# A nanobody against a PqqD family protein

An isoleucine on one of the target's helices lies at the heart of this site, with charged helical residues to one side and an exposed strand edge to the other. The target is a PqqD family protein from Tyzzerella sp. An114, possibly a single domain of it.

Target sequence: MGRYDKGVCGVKIKEGFFLHEMGNDNVVITAGDAAEIFTGMLRLNDTGVFLWKLLENNPTLDYIIDAFVDEYDVDREIAKEDVLKYIDILRSVGGLEE

Starting nanobody: QVQLVESGGGLVQAGGSLRLSCAASGRTSSIESMGWFRQAPGKEREFVAAITFVGDIEYYADSVKGRFTISRDNAKNTVYLQMNSLKPEDTAVYYCAAKVSVTNIMRPEAYDYWGQGTQVTVSS

Co-folded model of the target and the binder:
Amino acid sequence: MGRYDKGVCGVKIKEGFFLHEMGNDNVVITAGDAAEIFTGMLRLNDTGVFLWKLLENNPTLDYIIDAFVDEYDVDREIAKEDVLKYIDILRSVGGLEE
Amino acid sequence: QVQLVESGGGLVQAGGSLRLSCAASGRTSSIESMGWFRQAPGKEREFVAAITFVGDIEYYADSVKGRFTISRDNAKNTVYLQMNSLKPEDTAVYYCAAKVSVTNIMRPEAYDYWGQGTQVTVSS
Repeated sequence: MGRYDKGVCGVKIKEGFFLHEMGNDNVVITAGDAAEIFTGMLRLNDTGVFLWKLLENNPTLDYIIDAFVDEYDVDREIAKEDVLKYIDILRSVGGLEE
Repeated sequence: QVQLVESGGGLVQAGGSLRLSCAASGRTSSIESMGWFRQAPGKEREFVAAITFVGDIEYYADSVKGRFTISRDNAKNTVYLQMNSLKPEDTAVYYCAAKVSVTNIMRPEAYDYWGQGTQVTVSS
């Protein structure tokens, strides 16, 4: 195990990354020092917004997966794969606190 | 192998619109994201837009946000770039690219497959 116990380590959105919901559009933008980390724009669908709002509360990975399974009624292994890819996307743009 | 074929390029006046298409064929089941890059003469290739196949997350460069929209069809092997409000500085060869992961999506060196490119010329 990479020196982190699941029940202690949370995943959290980095300060300066904001979800802005504008009518039919859900975009992630950056402000302050975060704008130097990521200068583009992400657009999320409803599933992405659901996951984003969970991440704002510093959840464990297992909590996110369980919430995804409960919300979308899908197999846990499928949910895990999708959640991990979403997290990888956010990590790659510098959007997660490590 | 994966083959990418772009179409839809051409000559258009400033303020006009074009729609680029990129069809992927071959062993496409491993593709997890596709995107568009562009290269003007004498300049480095730059990121334009991309979409992940998981989550349909759309990425846009600052220079094109609000004007360009990336989408894909439900068959999951074709992506489109709708380019509105075109400017002369959008003139470039546009390349479709595909990758087998969802990370480093704005970095051209991270892409596994490339099309041959389609010319877009915006006249003033």

All structures and outcomes here are computed, with effects drawn from comparisons of predicted interfaces rather than from measurements. Numbering runs sequentially along each chain, not by an antibody scheme. Substitutions are always in the binder, and each variant is built on and compared with the template, the best design so far.

## CDR2 and CDR3 across the helix and strand

For binding to the target, V54I, Y59K and T103R together are predicted to be very harmful. The variant has no reliable pose, so its contacts cannot be read. In the template, V54 rests on target D82 and K85, Y59 on target L42, I89 and V93, and T103 on target D88 and S92. Lysine seems ill suited to the nonpolar patch under position 59, but no substitution is isolated.

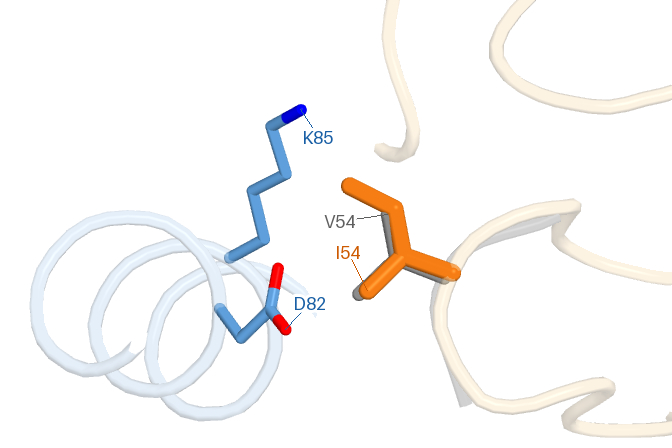
V54I laid onto the template's pose near target D82 and K85, with the old side chain gray, the new one orange and target residues blue. These views use one predicted model apiece and draw its polar contacts as dashes; the text goes by what most predictions agree on, which may be fewer bonds.

With E58D and N104S in place, the target is engaged far worse in the model, again without a dependable pose. In the template, CDR2 residue E58 pairs backbone to backbone with target R43 and forms a salt bridge to it, while CDR3 residue N104 only grazes target S92. The shorter aspartate may struggle to reach the arginine.

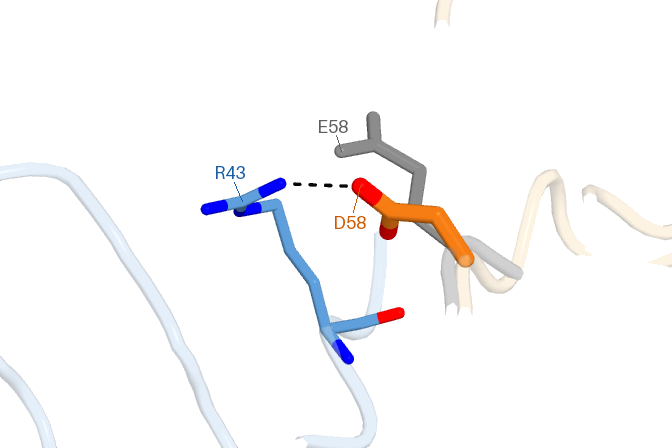
E58D beside target R43.

Per the model, combining T52I and G55L in CDR2 probably boosts affinity greatly. Position 52 still lies against target I89, now with a wholly nonpolar side chain. L55 keeps glycine's backbone hydrogen bond to target N45 and adds packing against target T47 and Y86, although binder D62 leaves target T39. The extra buried nonpolar surface plausibly explains the gain, and this variant becomes the template.

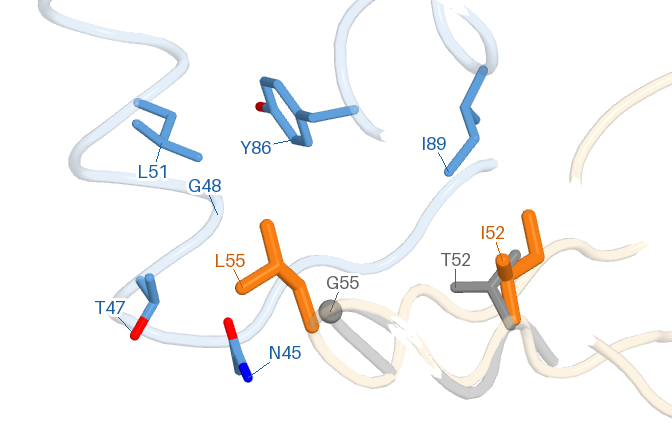
G55L and T52I with target N45, T47, Y86 and I89.

The T103R variant is predicted to bind much less tightly than the template. Threonine sits against target D88 and S92, whereas arginine forms a salt bridge with D88 but also approaches target R91. Repulsion or sheer bulk may outweigh the new ion pair.

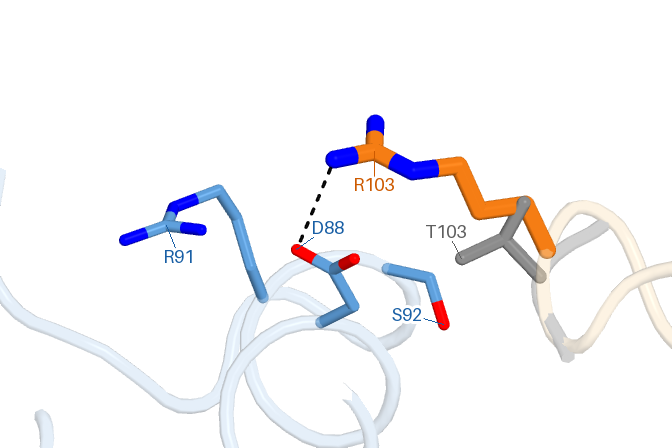
T103R with target D88, R91 and S92.

## CDR2 and the nonpolar face

Together, L55Q, D56K and I57V are very damaging to predicted binding. Q55 touches target Y86 and I89 but loses target N45 and T47, and V57 trades target L44 and Y86 for L42. Position 56 remains marginal, only brushing target R43. Binder V54 and K65 also lose their contacts, suggesting that the loop seats poorly with less nonpolar bulk.

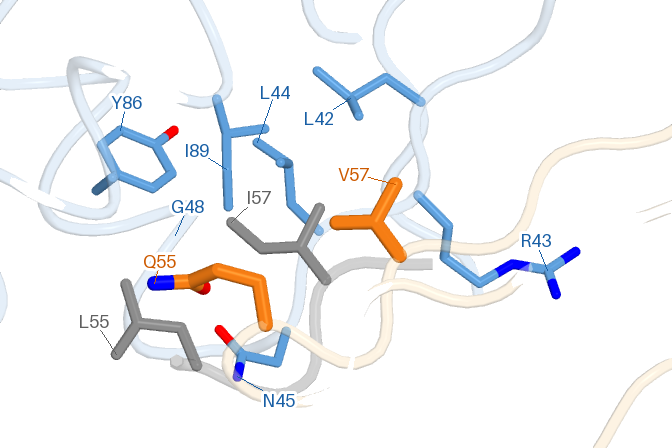
L55Q and I57V with target L42, L44, N45, Y86 and I89.

With Y59F in place, the modelled complex holds the target better than the template does. The ring keeps target F38, L42 and V93 and now also reaches I89, while binder M106 settles against target F38. Removing the hydroxyl probably suits these oily surroundings. Y59F is carried forward.

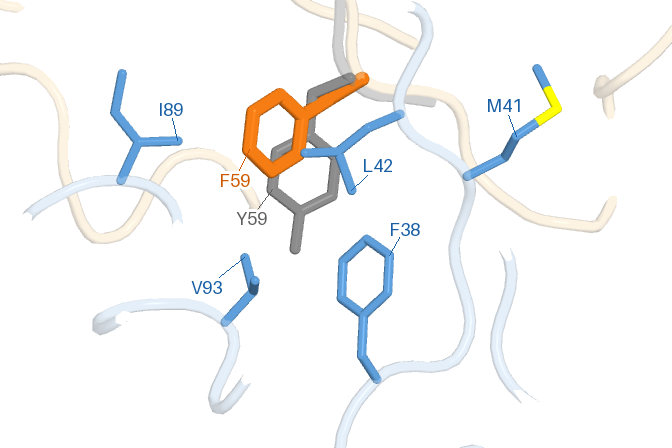
Y59F among target F38, L42, I89 and V93.

## CDR1, CDR3 and the end of the helix

Per the model, S33A, V100D and I105P jointly raise affinity. Positions 33 and 100 make no lasting target contact before or after, but P105 meets target V93 where isoleucine had no stable partner. Hydrogen bonds appear between the backbone of binder N104 and target S92, and between binder D62 and the backbone of target G40. Proline may steady CDR3, though its share is not isolated. All three substitutions join the template.

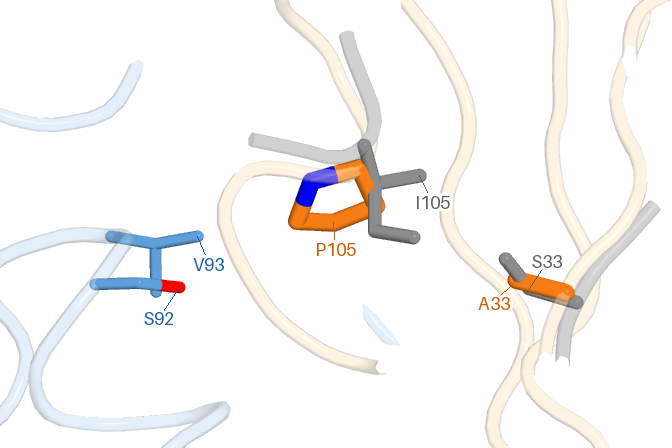
I105P and S33A, with target S92 and V93.

The variant carrying E32L, V102P and T103N is expected to bind far more weakly. L32 gives up the salt bridge to target K85, and P102 keeps target I89 but also leaves K85. N103 still meets target D88 and S92. Binder I57 gains target I89 while V54 loses target D82. Weaker support around the target's lysine is a likely contributor.

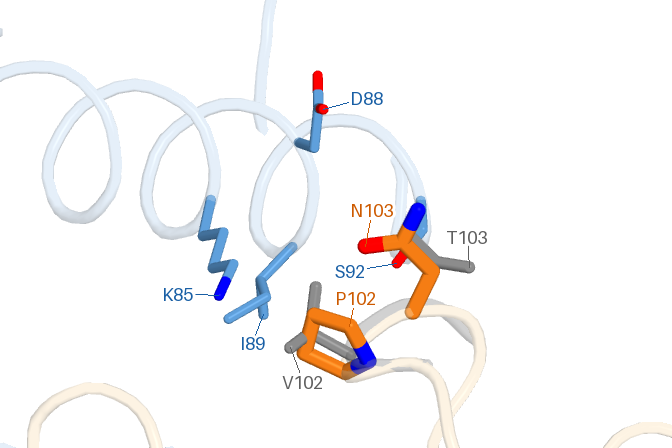
T103N and V102P with target K85, D88, I89 and S92.

## The strand edge and its neighbours

For binding, the pair I57E and T103W is computed to be severely harmful, leaving no credible pose. Glutamate puts a charge where isoleucine packs against target L44 and Y86, and tryptophan adds a large ring beside target D88 and S92. Either could be responsible.

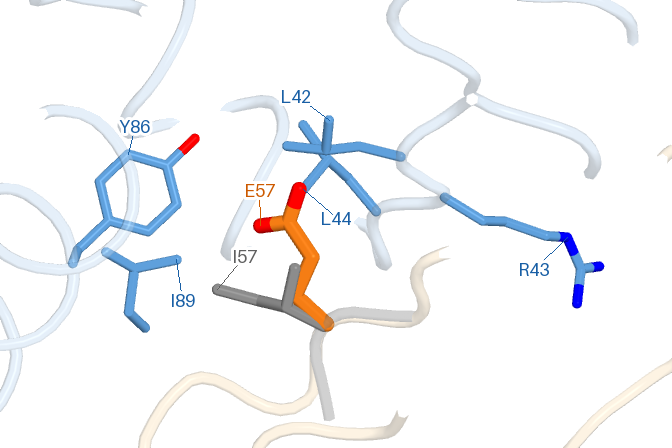
I57E laid onto the template's pose near target L42, L44, Y86 and I89.

With M106V in place, predicted engagement matches the template's. Methionine leans on target F38, while the shorter valine hardly reaches it, so this CDR3 contact appears dispensable. The template keeps M106.

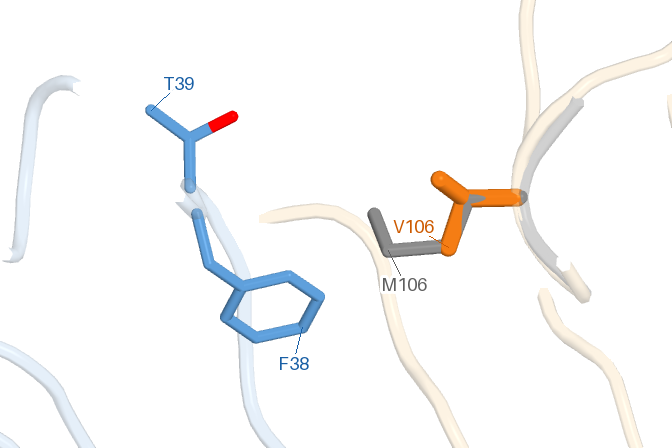
M106V near target F38 and T39.

Per the model, E58L with V102Q probably lowers affinity. L58 preserves the backbone pairing and packing with target R43 but cannot form the salt bridge, and a new contact from binder Y60 to that arginine does not compensate. Q102 touches target K85 and I89 as valine does. The missing charge is the more visible explanation.

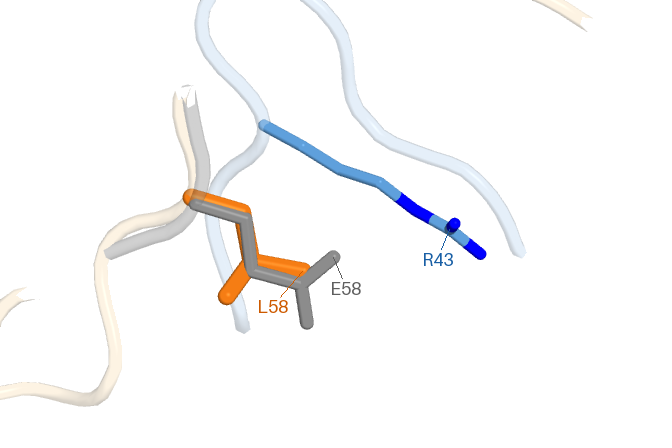
E58L beside target R43.

## Where CDR2 and CDR3 meet the helix

The I52L, L55I and F59Y variant is predicted to bind much less tightly. Positions 52 and 55 keep their partners, but Y59 loses target I89, which binder I57 picks up. The hydrogen bonds to target G40 and S92 disappear, as does the packing of T103 on target S92, and binder D62 shifts to target T39. Altered branching and the restored hydroxyl may together displace the binder.

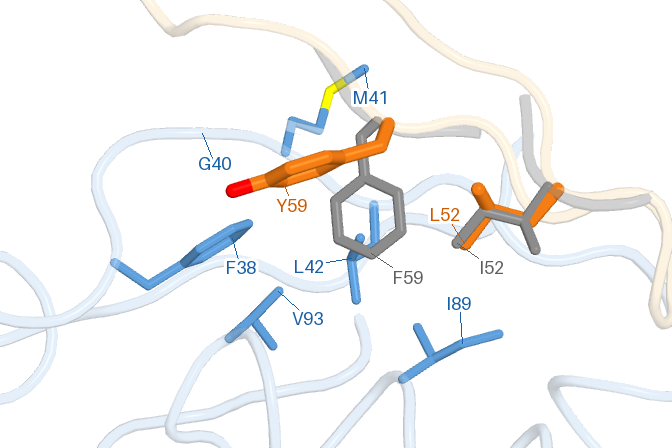
F59Y and I52L with target F38, L42, I89 and V93.

D56T, E58P and T103H together do great harm to modelled binding, and no trustworthy pose emerges. D56 only skims target R43 and N45, but proline at 58 removes both the charge and the backbone NH available for pairing with target R43. Histidine also adds bulk by target D88 and S92, so the cause stays unresolved.

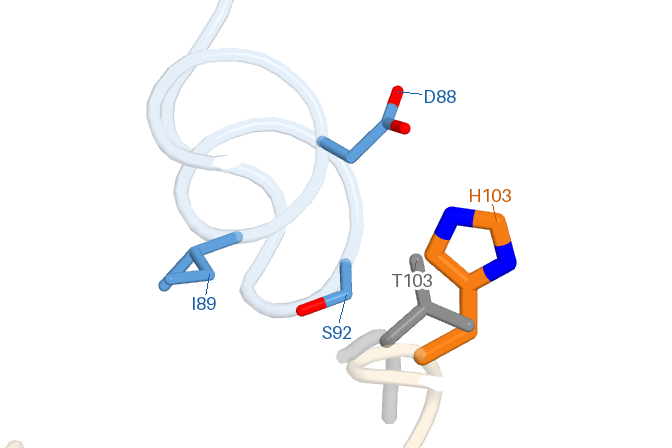
T103H with target D88, I89 and S92.

With V54R, D56N and F59Y in place, predicted engagement is far poorer. R54 forms a salt bridge with target D82 but comes close to the like charge of target K85, which valine simply packs against. N56 stays peripheral, and Y59 loses target F38. Binder L55 slides from target T47 to K85, and the hydrogen bonds to target G40 and S92 vanish. As at position 103, an arginine aimed at an acid also meets a base.

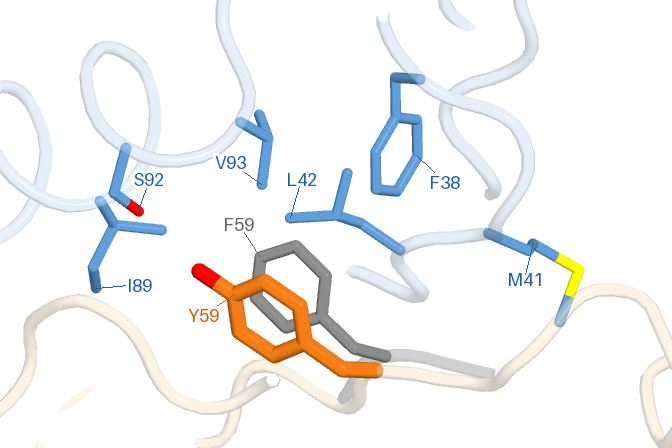
F59Y with target F38, L42, I89 and V93.

Per the model, F59I probably leaves affinity about unchanged. Isoleucine keeps target F38 and L42 but not I89 or V93, and binder I57 takes up target I89. Contacts from binder D62, T103 and P105 to target G40, S92 and V93 also lapse, so the contacts alone do not explain the tie. Nonpolar character may matter more here than a ring. F59 stays.

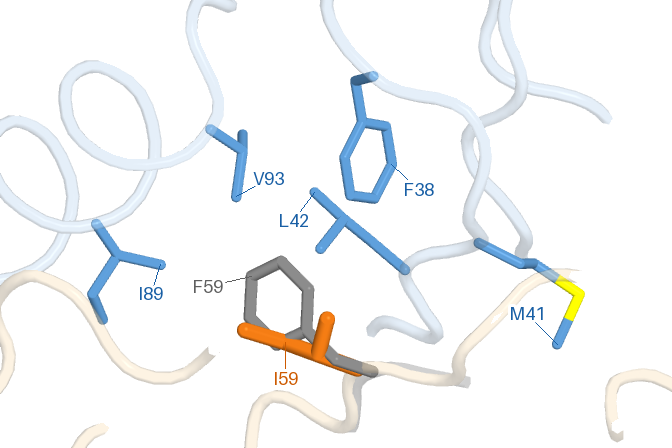
F59I among target F38, L42, I89 and V93.

The I52F variant is expected to bind about as tightly as the template. Phenylalanine covers target I89 as isoleucine does. Binder T103 and P105 lose their contacts, while N104 engages target S92 more fully, suggesting that CDR3 adjusts to the larger group. I52 is retained.

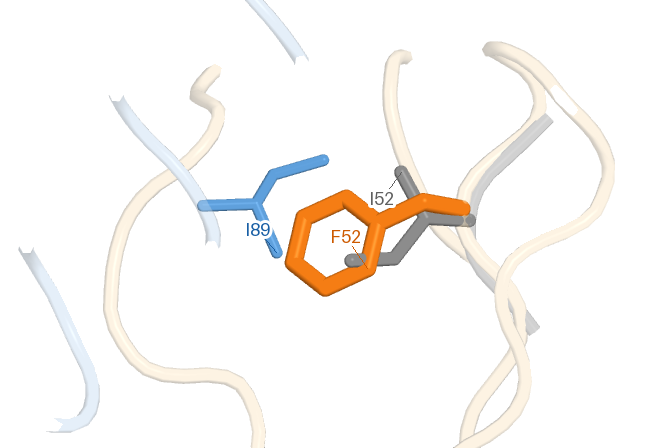
I52F against target I89.

## The rim of the site

For binding, L55E with P105E is predicted to be strongly detrimental. E55 keeps target N45 and T47 but loses Y86 and nears the negative charge of target D82. E105 leaves target V93 and only brushes I89 and S92. Binder T103 and D62 lose their contacts too. Both acids replace nonpolar packing, which likely accounts for the drop.

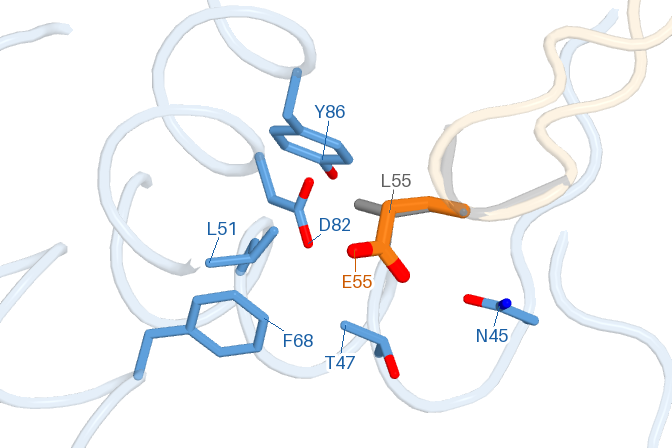
L55E with target N45, T47, D82 and Y86.

With N104S in place, the target is engaged as well as by the template in the model. The hydrogen bond to target S92 survives, as suits a bond made by the binder's backbone, though binder D62 lets go of target G40. This points to E58D as the problem in the earlier pair, albeit on a different template. N104 stays.

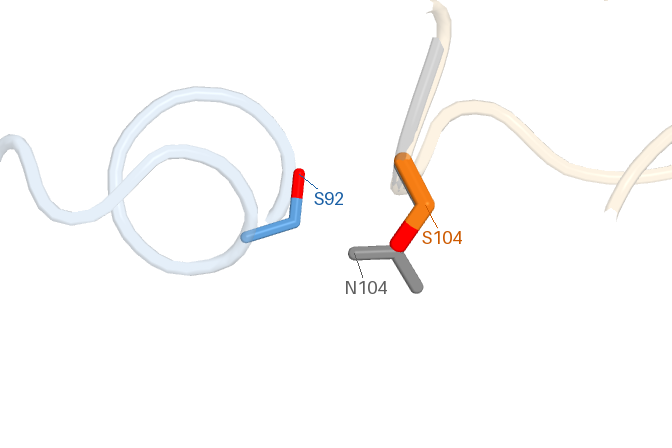
N104S beside target S92.

Per the model, V54M, I57V and T103D together probably reduce affinity. M54 adds target Y86 to D82 and K85, but V57 loses Y86 and keeps only target L44. D103 withdraws from target D88 and S92, perhaps repelled by the acid, and the bond from binder D62 to target G40 is lost. The template is unchanged.

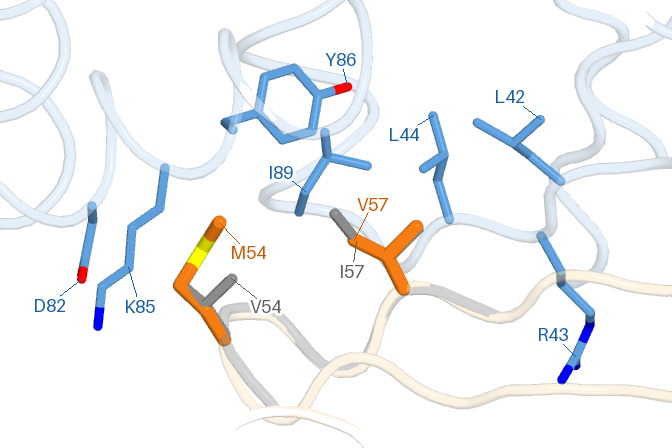
I57V and V54M with target L44, D82, K85 and Y86.

## The whole interface

The best design carries S33A, T52I, G55L, Y59F, V100D and I105P. Its modelled interface is confident, and it is predicted to bind far better than the starting nanobody.

Final sequence: QVQLVESGGGLVQAGGSLRLSCAASGRTSSIEAMGWFRQAPGKEREFVAAIIFVLDIEFYADSVKGRFTISRDNAKNTVYLQMNSLKPEDTAVYYCAAKDSVTNPMRPEAYDYWGQGTQVTVSS

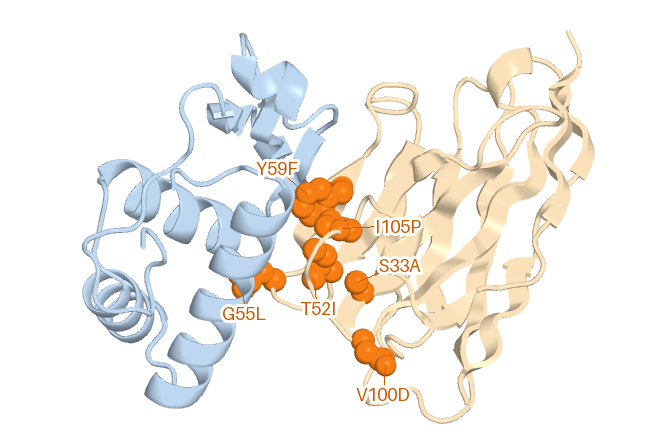
The final complex, with the target pale blue, the binder pale orange and side chains that differ from the start as orange spheres.

## What the target wants

The predictions favor a nonpolar CDR2. That means isoleucine or phenylalanine at 52 over target I89, leucine at 55 against target T47 and Y86, isoleucine at 57 against target L44 and Y86, and phenylalanine or isoleucine at 59 by target F38 and L42. Binder E58 and Y60 pair with the target strand at R43 and M41, with glutamate also supplying a salt bridge.

Along the helix, the favored arrangement keeps binder E32 paired with target K85, compact residues at V54, V102 and T103, and P105 near target V93, although most of this evidence comes from combined substitutions. Position 104 accepts serine, and 106 accepts valine.

The predictions argue against charged or polar groups on the nonpolar face, against losing the glutamate at 58, and against arginine where the target's acids sit beside bases, as D82 does with K85 and D88 with R91.